# Fitting a two-helix minibinder to a Flavobacteriales replicase

A phenylalanine juts from a helix of this Flavobacteriales replicase, with a leucine nearby and acidic side chains to one side. A 76-residue minibinder lies across this surface.

Target sequence, possibly a single domain: MIEREYLDVNTIAKTNEMSARNVRKIINKIKHKKSKDLLYKDKLDQWQVHHLLLPEFKRKRNKIVKHYALTIDPCCDYSNKDIDEIMQFVFTQTGDENLEINYTIEKKKANNQNHIHCYIKSNQKRKLLQCVKLAFTKTNYYENDIYDLEGWKRYITKDGNPINTIKN

Starting binder: RERLRRRRFERQFRRAFRQVMKLQNEGNVAKSKGGSARTVRRYERAFERARQSFHRFFRAFLRFLREERRRRRRRR

Here is the predicted structure of the unmutated complex.
């Protein structure tokens, strides 16, 4: 079961060494783009921010990212085996010696199509994303930094889907 | 054996994929250098044809792998 760990504005401000005003400013930028599972107002009209969104509040000058999140929403009905082959192809075509792709495959409730959640270690992020776009034919994708890798792992496995790993 | 056929398929679609990447890069360079609209459209059409060709090869490869798995099950 996924723990839902939410932080209020003041906690985020203290943790990230920024003003509460700046925290609210960032929330206002992203509030329409994020699921209510990750960002909502409680009964006291206070913002509750899931810890997976903490990368949105990072200071730009000191950002160090070991892994990044990638969600791939293919526009085609690929089987799990098709996705495994496509991910292997992406791995080989990116040509990054330090590449590690970790992914789960999950059926989307709305259209019963498979989509992919990843956490990835890469020196060539741009090239990997280019390969993903070309290999999946038509796809939507979402990419962001990971603040809490263990939290992301729990999120992408919440329905019991195994993590598949491709690395050298 | 089947590894040889698999490698032949892999060379085919990998070559097609390199062509797609080449055309995308050349088109981006032409745009950045202020190439004419006619020149840019030529690169975009070539890229789209190459991309479609790559997808045909790659889908054929995925079908080959599915057939290979079915043949292995029948032998058991």
């Amino acid at each position: 079961m996924i723990e839902r760990e939410y932080l209020d504005v003041n906690t985020i401000a203290k943790t990230n060494e920024m003003s509460a005003r700046n925290v609210r400013k960032i929330i206002n930028k992203i509030k329409h783009k994020k699921s209510k599972d990750l960002l909502y107002k409680d009964k006291l009209d206070q913002w509750q921010v899931h810890h997976l969104l903490l990368p949105e509040f990072k200071r730009k000058r000191n950002k160090i990212v070991k892994h990044y999140a990638l969600t791939i929403d293919p526009c085609c009905d690929y089987s799990n085996k098709d996705i495994d082959e496509i991910m292997q192809f992406v791995f080989t075509q990116t040509g990054d010696e330090n590449l590690e792709i970790n992914y789960t495959i999950e059926k989307k409730k709305a259209n019963n199509q498979n989509h992919i959640h990843c956490y990835i270690k890469s020196n060539q992020k741009r090239k990997l994303l280019q390969c993903v776009k070309l290999a999946f034919t038509k796809t939507n994708y979402y990419e962001n930094d990971i603040y809490d890798l263990e939290g992301w792992k729990r999120y992408i496995t919440k329905d019991g889907n195994p993590i598949n790993t491709i690395k050298n | 054996r089947e590894r040889l056929r698999r490698r032949r398929f892999e060379r085919q679609f990998r070559r097609a994929f390199r062509q797609v990447m080449k055309l995308q890069n050349e088109g981006n360079v032409a745009k950045s250098k202020g190439g004419s609209a006619r020149t840019v459209r030529r690169y975009e059409r070539a890229f789209e044809r190459a991309r479609q060709s790559f997808h045909r090869f790659f889908r054929a490869f995925l079908r080959f792998l599915r057939e290979e798995r079915r043949r292995r099950r029948r032998r058991r």

All structures and effects on binding here come from calculation, not from experiment. Replacements are always in the binder, and each candidate is built from, and compared with, the best design so far.

## 1. F54K/L65K

Binder Phe54 rests on target Phe89, and Leu65 on target Glu85. What happens if both become lysine?

Result: The pair is predicted to be harmless but no help, and is not kept. Lys54 trades the ring contact for a hydrogen bond to the backbone of target Leu134, while Lys65 still lies against Glu85. Gains and losses may cancel.

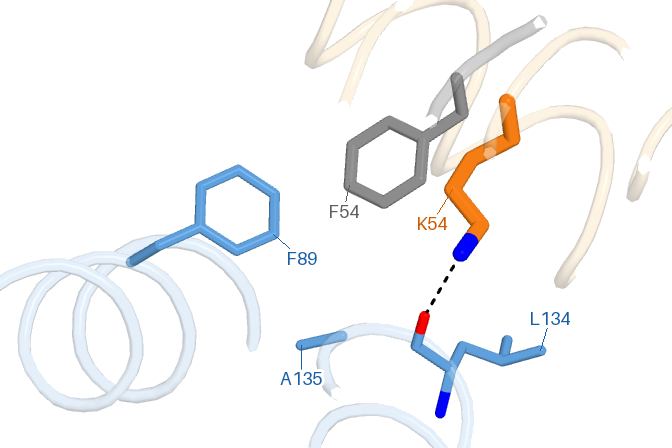
F54K near target Phe89, Leu134 and Ala135, with the old side chain gray, the new one orange and target residues blue. Only one of the repeated predictions is pictured each time, with dashes for its possible hydrogen bonds; the text goes by what most predictions agree on, which may be fewer bonds.

## 2. F61Y/L62R

Binder Phe61 grazes target Glu85, and Leu62 sits against Asp82 and Glu85. Do tyrosine and arginine suit these acidic neighbors?

Result: The candidate ranks lower and is dropped. It has no reliable modelled pose, so contacts cannot explain why an apparently complementary charge does not pay off.

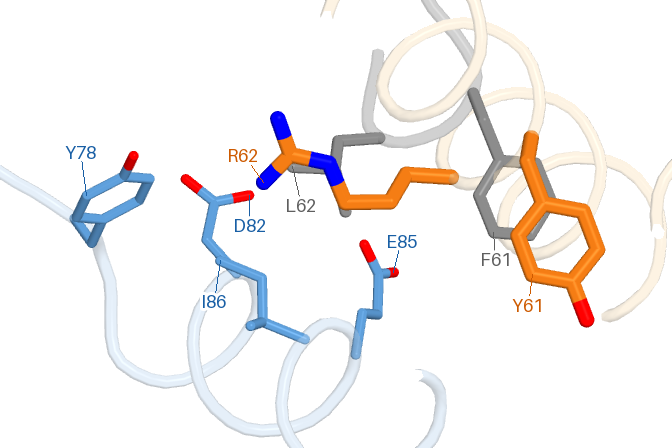
F61Y/L62R beside target Tyr78, Asp82, Glu85 and Ile86.

## 3. Q24R/F58H/L62Y/R66H

Binder Gln24 hydrogen-bonds to target Gln130, Phe58 covers Ile86 and Phe89, Leu62 meets Asp82 and Glu85, and Arg66 forms a salt bridge with Asp82. How does replacing all four fare?

Result: The calculation disfavors the set, which is discarded. Its placement is uncertain. Histidine, usually uncharged, would probably weaken the salt bridge, but no replacement can be singled out.

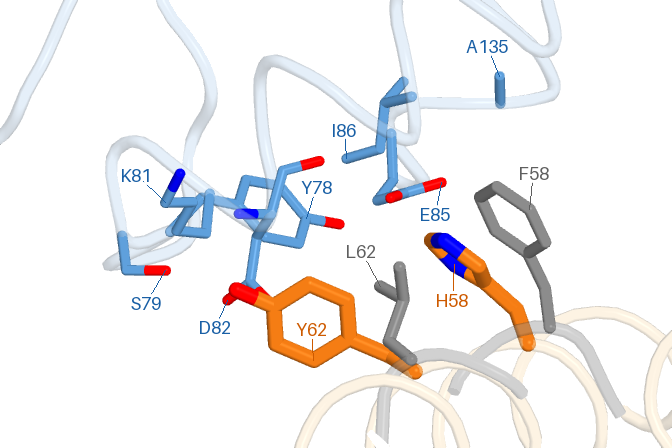
F58H/L62Y laid onto the earlier pose, near target Tyr78, Asp82, Glu85 and Ile86.

## 4. L65Y/R69V

Binder Leu65 touches target Glu85, and Arg69 runs along target Lys81. What do a ring and a short branched side chain do here?

Result: They are predicted to be harmful and are left behind. No dependable pose emerges, though valine's short reach and weak preference for helices could contribute.

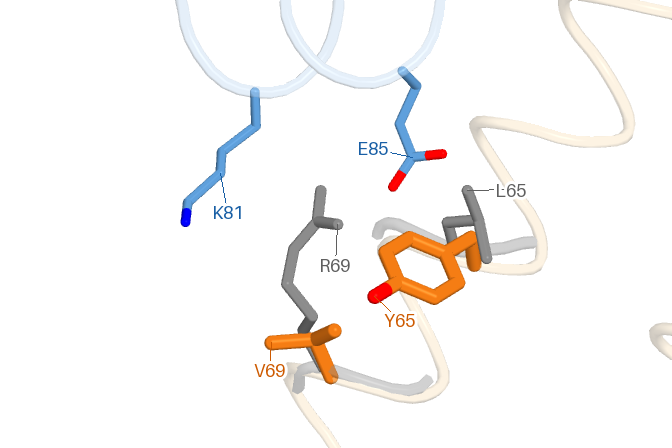
L65Y/R69V laid onto the earlier pose, beside target Lys81 and Glu85.

## 5. R14Y/F54M

Binder Arg14 brushes target Phe89, Thr92 and Gln93, while Phe54 leans on Phe89. What follows from adding a ring at one position and removing it at the other?

Result: This pair ranks lower and is not adopted. The model cannot place it convincingly, leaving the cause open.

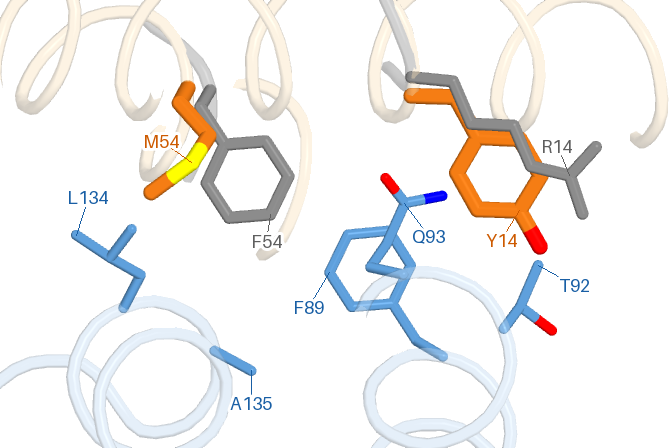
R14Y/F54M around target Phe89, Thr92, Gln93 and Leu134.

## 6. R51W

Binder Arg51 makes only glancing contact with target Leu134 and Thr137. How does tryptophan compare?

Result: Tryptophan is disfavored by the calculation, so arginine stays. With no trustworthy pose, one can only infer that a rigid, bulky ring suits this edge less than a flexible, charged chain.

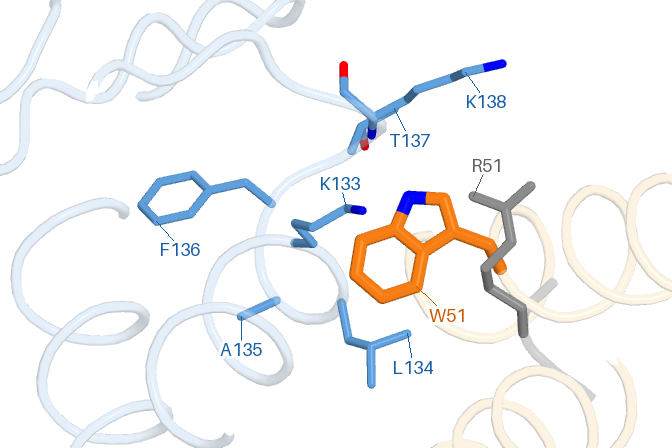
R51W near target Lys133, Leu134 and Thr137.

## 7. F13L

Binder Phe13 presses against target Phe89. What if leucine takes its place?

Result: The candidate ranks far higher and becomes the best design so far. Leu13 keeps the Phe89 contact, while binder Met21 gains contact with target Cys131, and Phe54 with Ala135. The smaller side chain may let both helices settle more snugly.

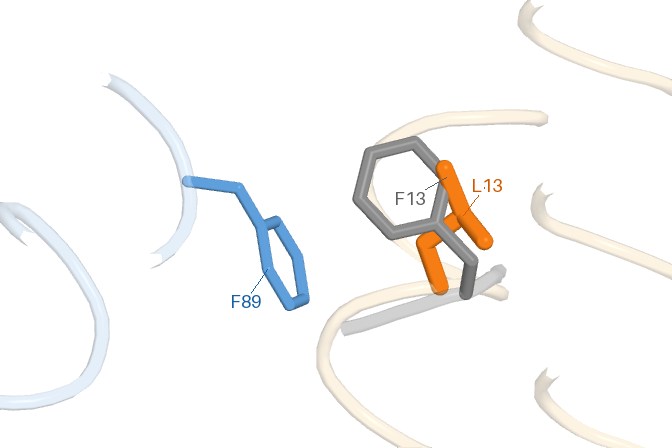
F13L at target Phe89, with the old binder laid onto the new pose.

## 8. F17Y/F61L/L62V/R69S

Binder Phe17 nestles among target Phe89, Gln93, Cys131, Leu134 and Ala135. Phe61 has no lasting partner, Leu62 meets target Tyr78, Asp82 and Glu85, and Arg69 touches Lys81. What does this combination do?

Result: It is predicted to be very harmful and is rejected. No pose is reliable. Burying a hydroxyl at position 17 could be costly, but so could shortening the other side chains.

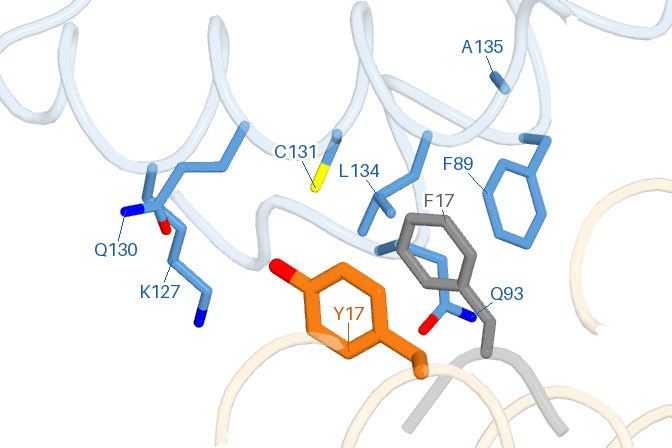
F17Y among target Phe89, Gln93, Cys131, Leu134 and Ala135.

## 9. R7Q/F54Y

Binder Arg7 has no consistent target contact, while Phe54 touches target Phe89 and Ala135. How do glutamine and tyrosine fare?

Result: The pair ranks far lower and is set aside. Gln7 stays clear of the target and Tyr54 keeps the same partners. However, binder His55 loses its hydrogen bond to the backbone of target Leu134, and binder Gln24 and Phe58 lose some packing. The interface may have shifted, though neither replacement is tested alone.

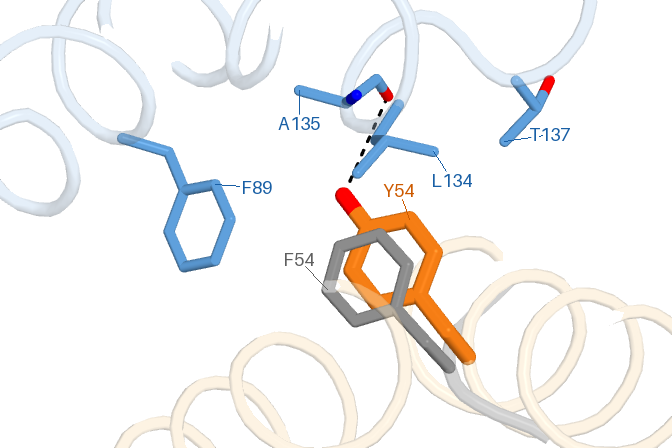
F54Y beside target Phe89, Leu134, Ala135 and Thr137.

## 10. M21V/E48D

Binder Met21 spans target Lys127, Gln130, Cys131 and Leu134, while Glu48 has no steady partner. What comes of shortening both?

Result: The calculation favors this candidate, and both replacements carry forward. Val21 only skims the target and Asp48 remains out of contact, but binder Arg51 gains a hydrogen bond to the backbone of target Lys133. That bond may help, though the contacts do not clearly explain the gain.

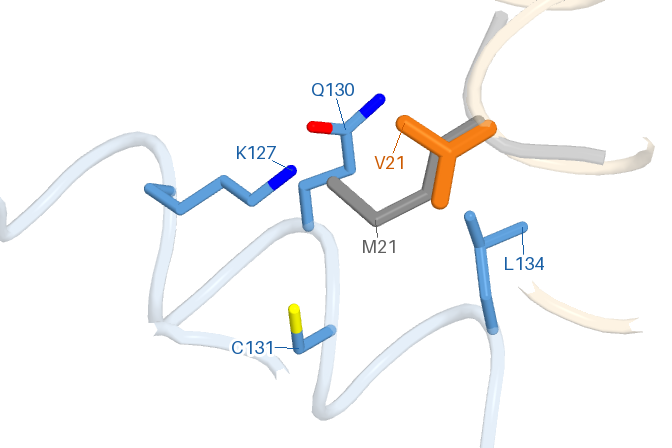
M21V facing target Lys127, Gln130, Cys131 and Leu134.

## 11. R6H/V21R/F47M/H55F

Binder Arg6 grazes target Glu85, Val21 skims Lys127, Gln130 and Leu134, and Phe47 rests on Leu134. His55 hydrogen-bonds to target Thr137 and the Leu134 backbone. What happens when all four change?

Result: The set is strongly disfavored by the calculation and goes no further. Its pose is unresolved. Arg21 might be repelled by target Lys127, among several possible causes.

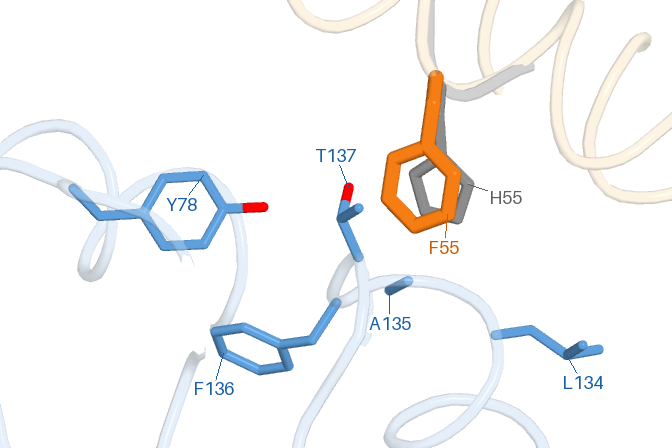
H55F laid onto the earlier pose, near target Leu134, Ala135 and Thr137.

## 12. N25K/R69Q

Binder Asn25 hydrogen-bonds to target Gln130, and Arg69 lies along target Lys81. What does exchanging an amide for a positive charge, and the reverse, achieve?

Result: The candidate ranks lower and is not retained. Gln69 adds a hydrogen bond to Lys81, but Lys25 finds no stable partner, and binder Phe17 loses contact with target Ala135. These losses plausibly outweigh the new bond.

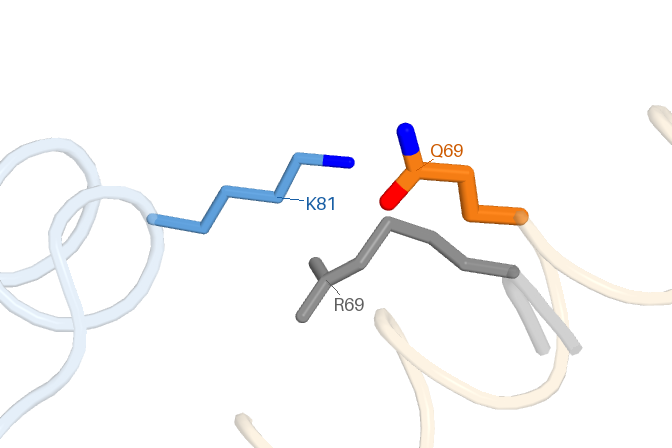
R69Q next to target Lys81.

## 13. R14T/V20L/F54Y/H55S

Binder Arg14 brushes target Phe89 and Gln93, Val20 touches Leu134, and Phe54 meets Phe89 and Ala135. His55 bonds to target Thr137 and the Leu134 backbone. How does this group fare?

Result: It is predicted to be helpful, and all four replacements are kept. Thr14 hydrogen-bonds to Gln93, Leu20 stays on Leu134, and Tyr54 reaches Thr137 and bonds to the Ala135 backbone. Ser55 gives up histidine's bonds, while binder Arg69 gains a salt bridge with target Asp82.

Candidate 9 also contains F54Y, with the opposite outcome. The small Ser55 may make room for tyrosine, but no candidate isolates that effect.

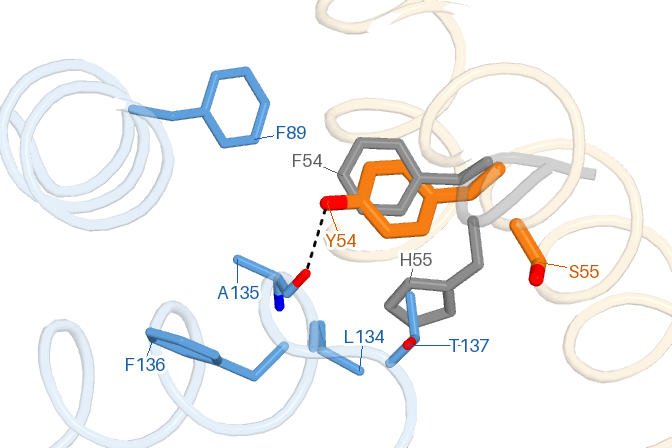
F54Y/H55S beside target Phe89, Leu134, Ala135 and Thr137.

## 14. Q24Y

Binder Gln24 hydrogen-bonds to target Gln130. What does tyrosine offer instead?

Result: The replacement ranks lower, so glutamine remains. Tyr24 bonds to target Lys133 and lies against it and Leu134, but the Gln130 bond disappears and binder Phe58 loses contact with target Thr137. The amide pairing appears to be worth more than the added surface.

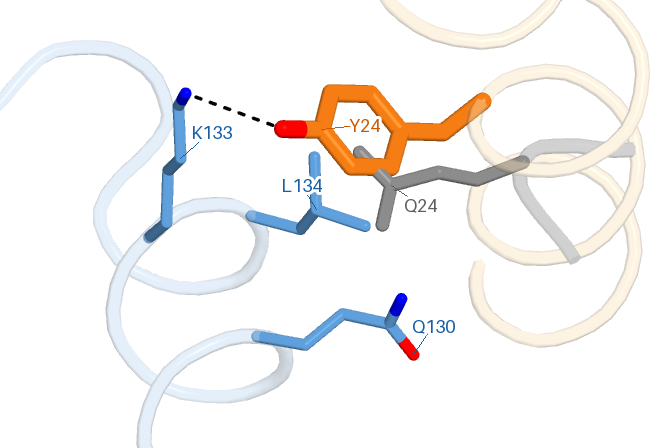
Q24Y near target Gln130, Lys133 and Leu134.

## 15. S55E

Binder Ser55 makes only light contact with target Thr137. Does a longer, acidic side chain matter?

Result: The calculation is essentially indifferent, and serine stays. Glu55 settles against Thr137 without a new hydrogen bond, suggesting that extra contact alone is worth little here.

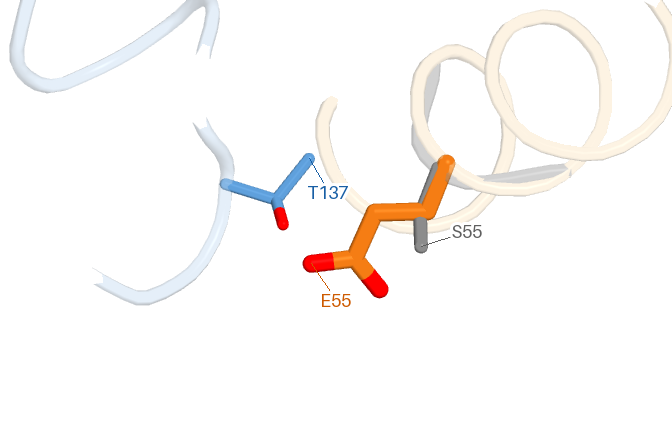
S55E beside target Thr137.

## What this target wants

Candidate 13 is the best overall, ranking far above the start with a confidently predicted interface. It carries F13L/R14T/V20L/M21V/E48D/F54Y/H55S.

Final binder: RERLRRRRFERQLTRAFRQLVKLQNEGNVAKSKGGSARTVRRYERAFDRARQSYSRFFRAFLRFLREERRRRRRRR

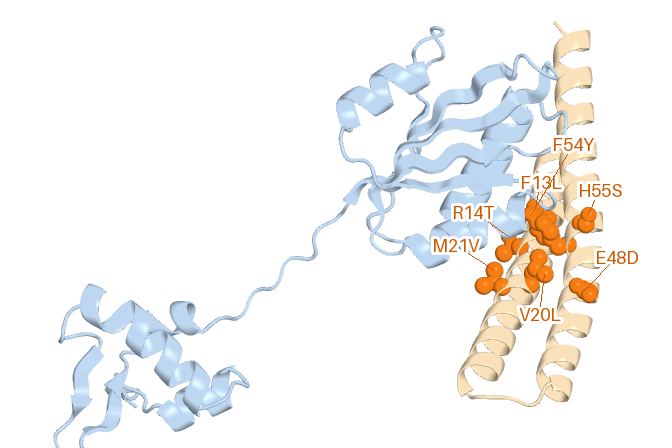
The final complex, with the target pale blue, the binder pale orange and side chains that differ from the start as orange spheres.

The predictions favor a closely fitted hydrophobic center. Binder Leu13, Phe17 and Tyr54 surround target Phe89, while Phe17, Leu20 and Phe47 cover target Leu134. Binder Phe58 and Leu62 extend the packing to target Tyr78. Leucine over phenylalanine at position 13 is the clearest single gain. Tyrosine at 54 is favored only in a combination that includes serine at 55, where glutamate does about as well.

Around this center, the modelled interface uses well-matched polar groups: binder Thr14 for target Gln93, and the amides of Gln24 and Asn25 for Gln130. Binder Arg6 pairs with target Glu85, and Arg66 and Arg69 with Asp82.

The predictions argue against tryptophan at binder position 51 and tyrosine at 24. Every candidate that replaces Leu62 or Arg69 also ranks lower, although always alongside other replacements. More bulk or more contact does not by itself improve predicted binding.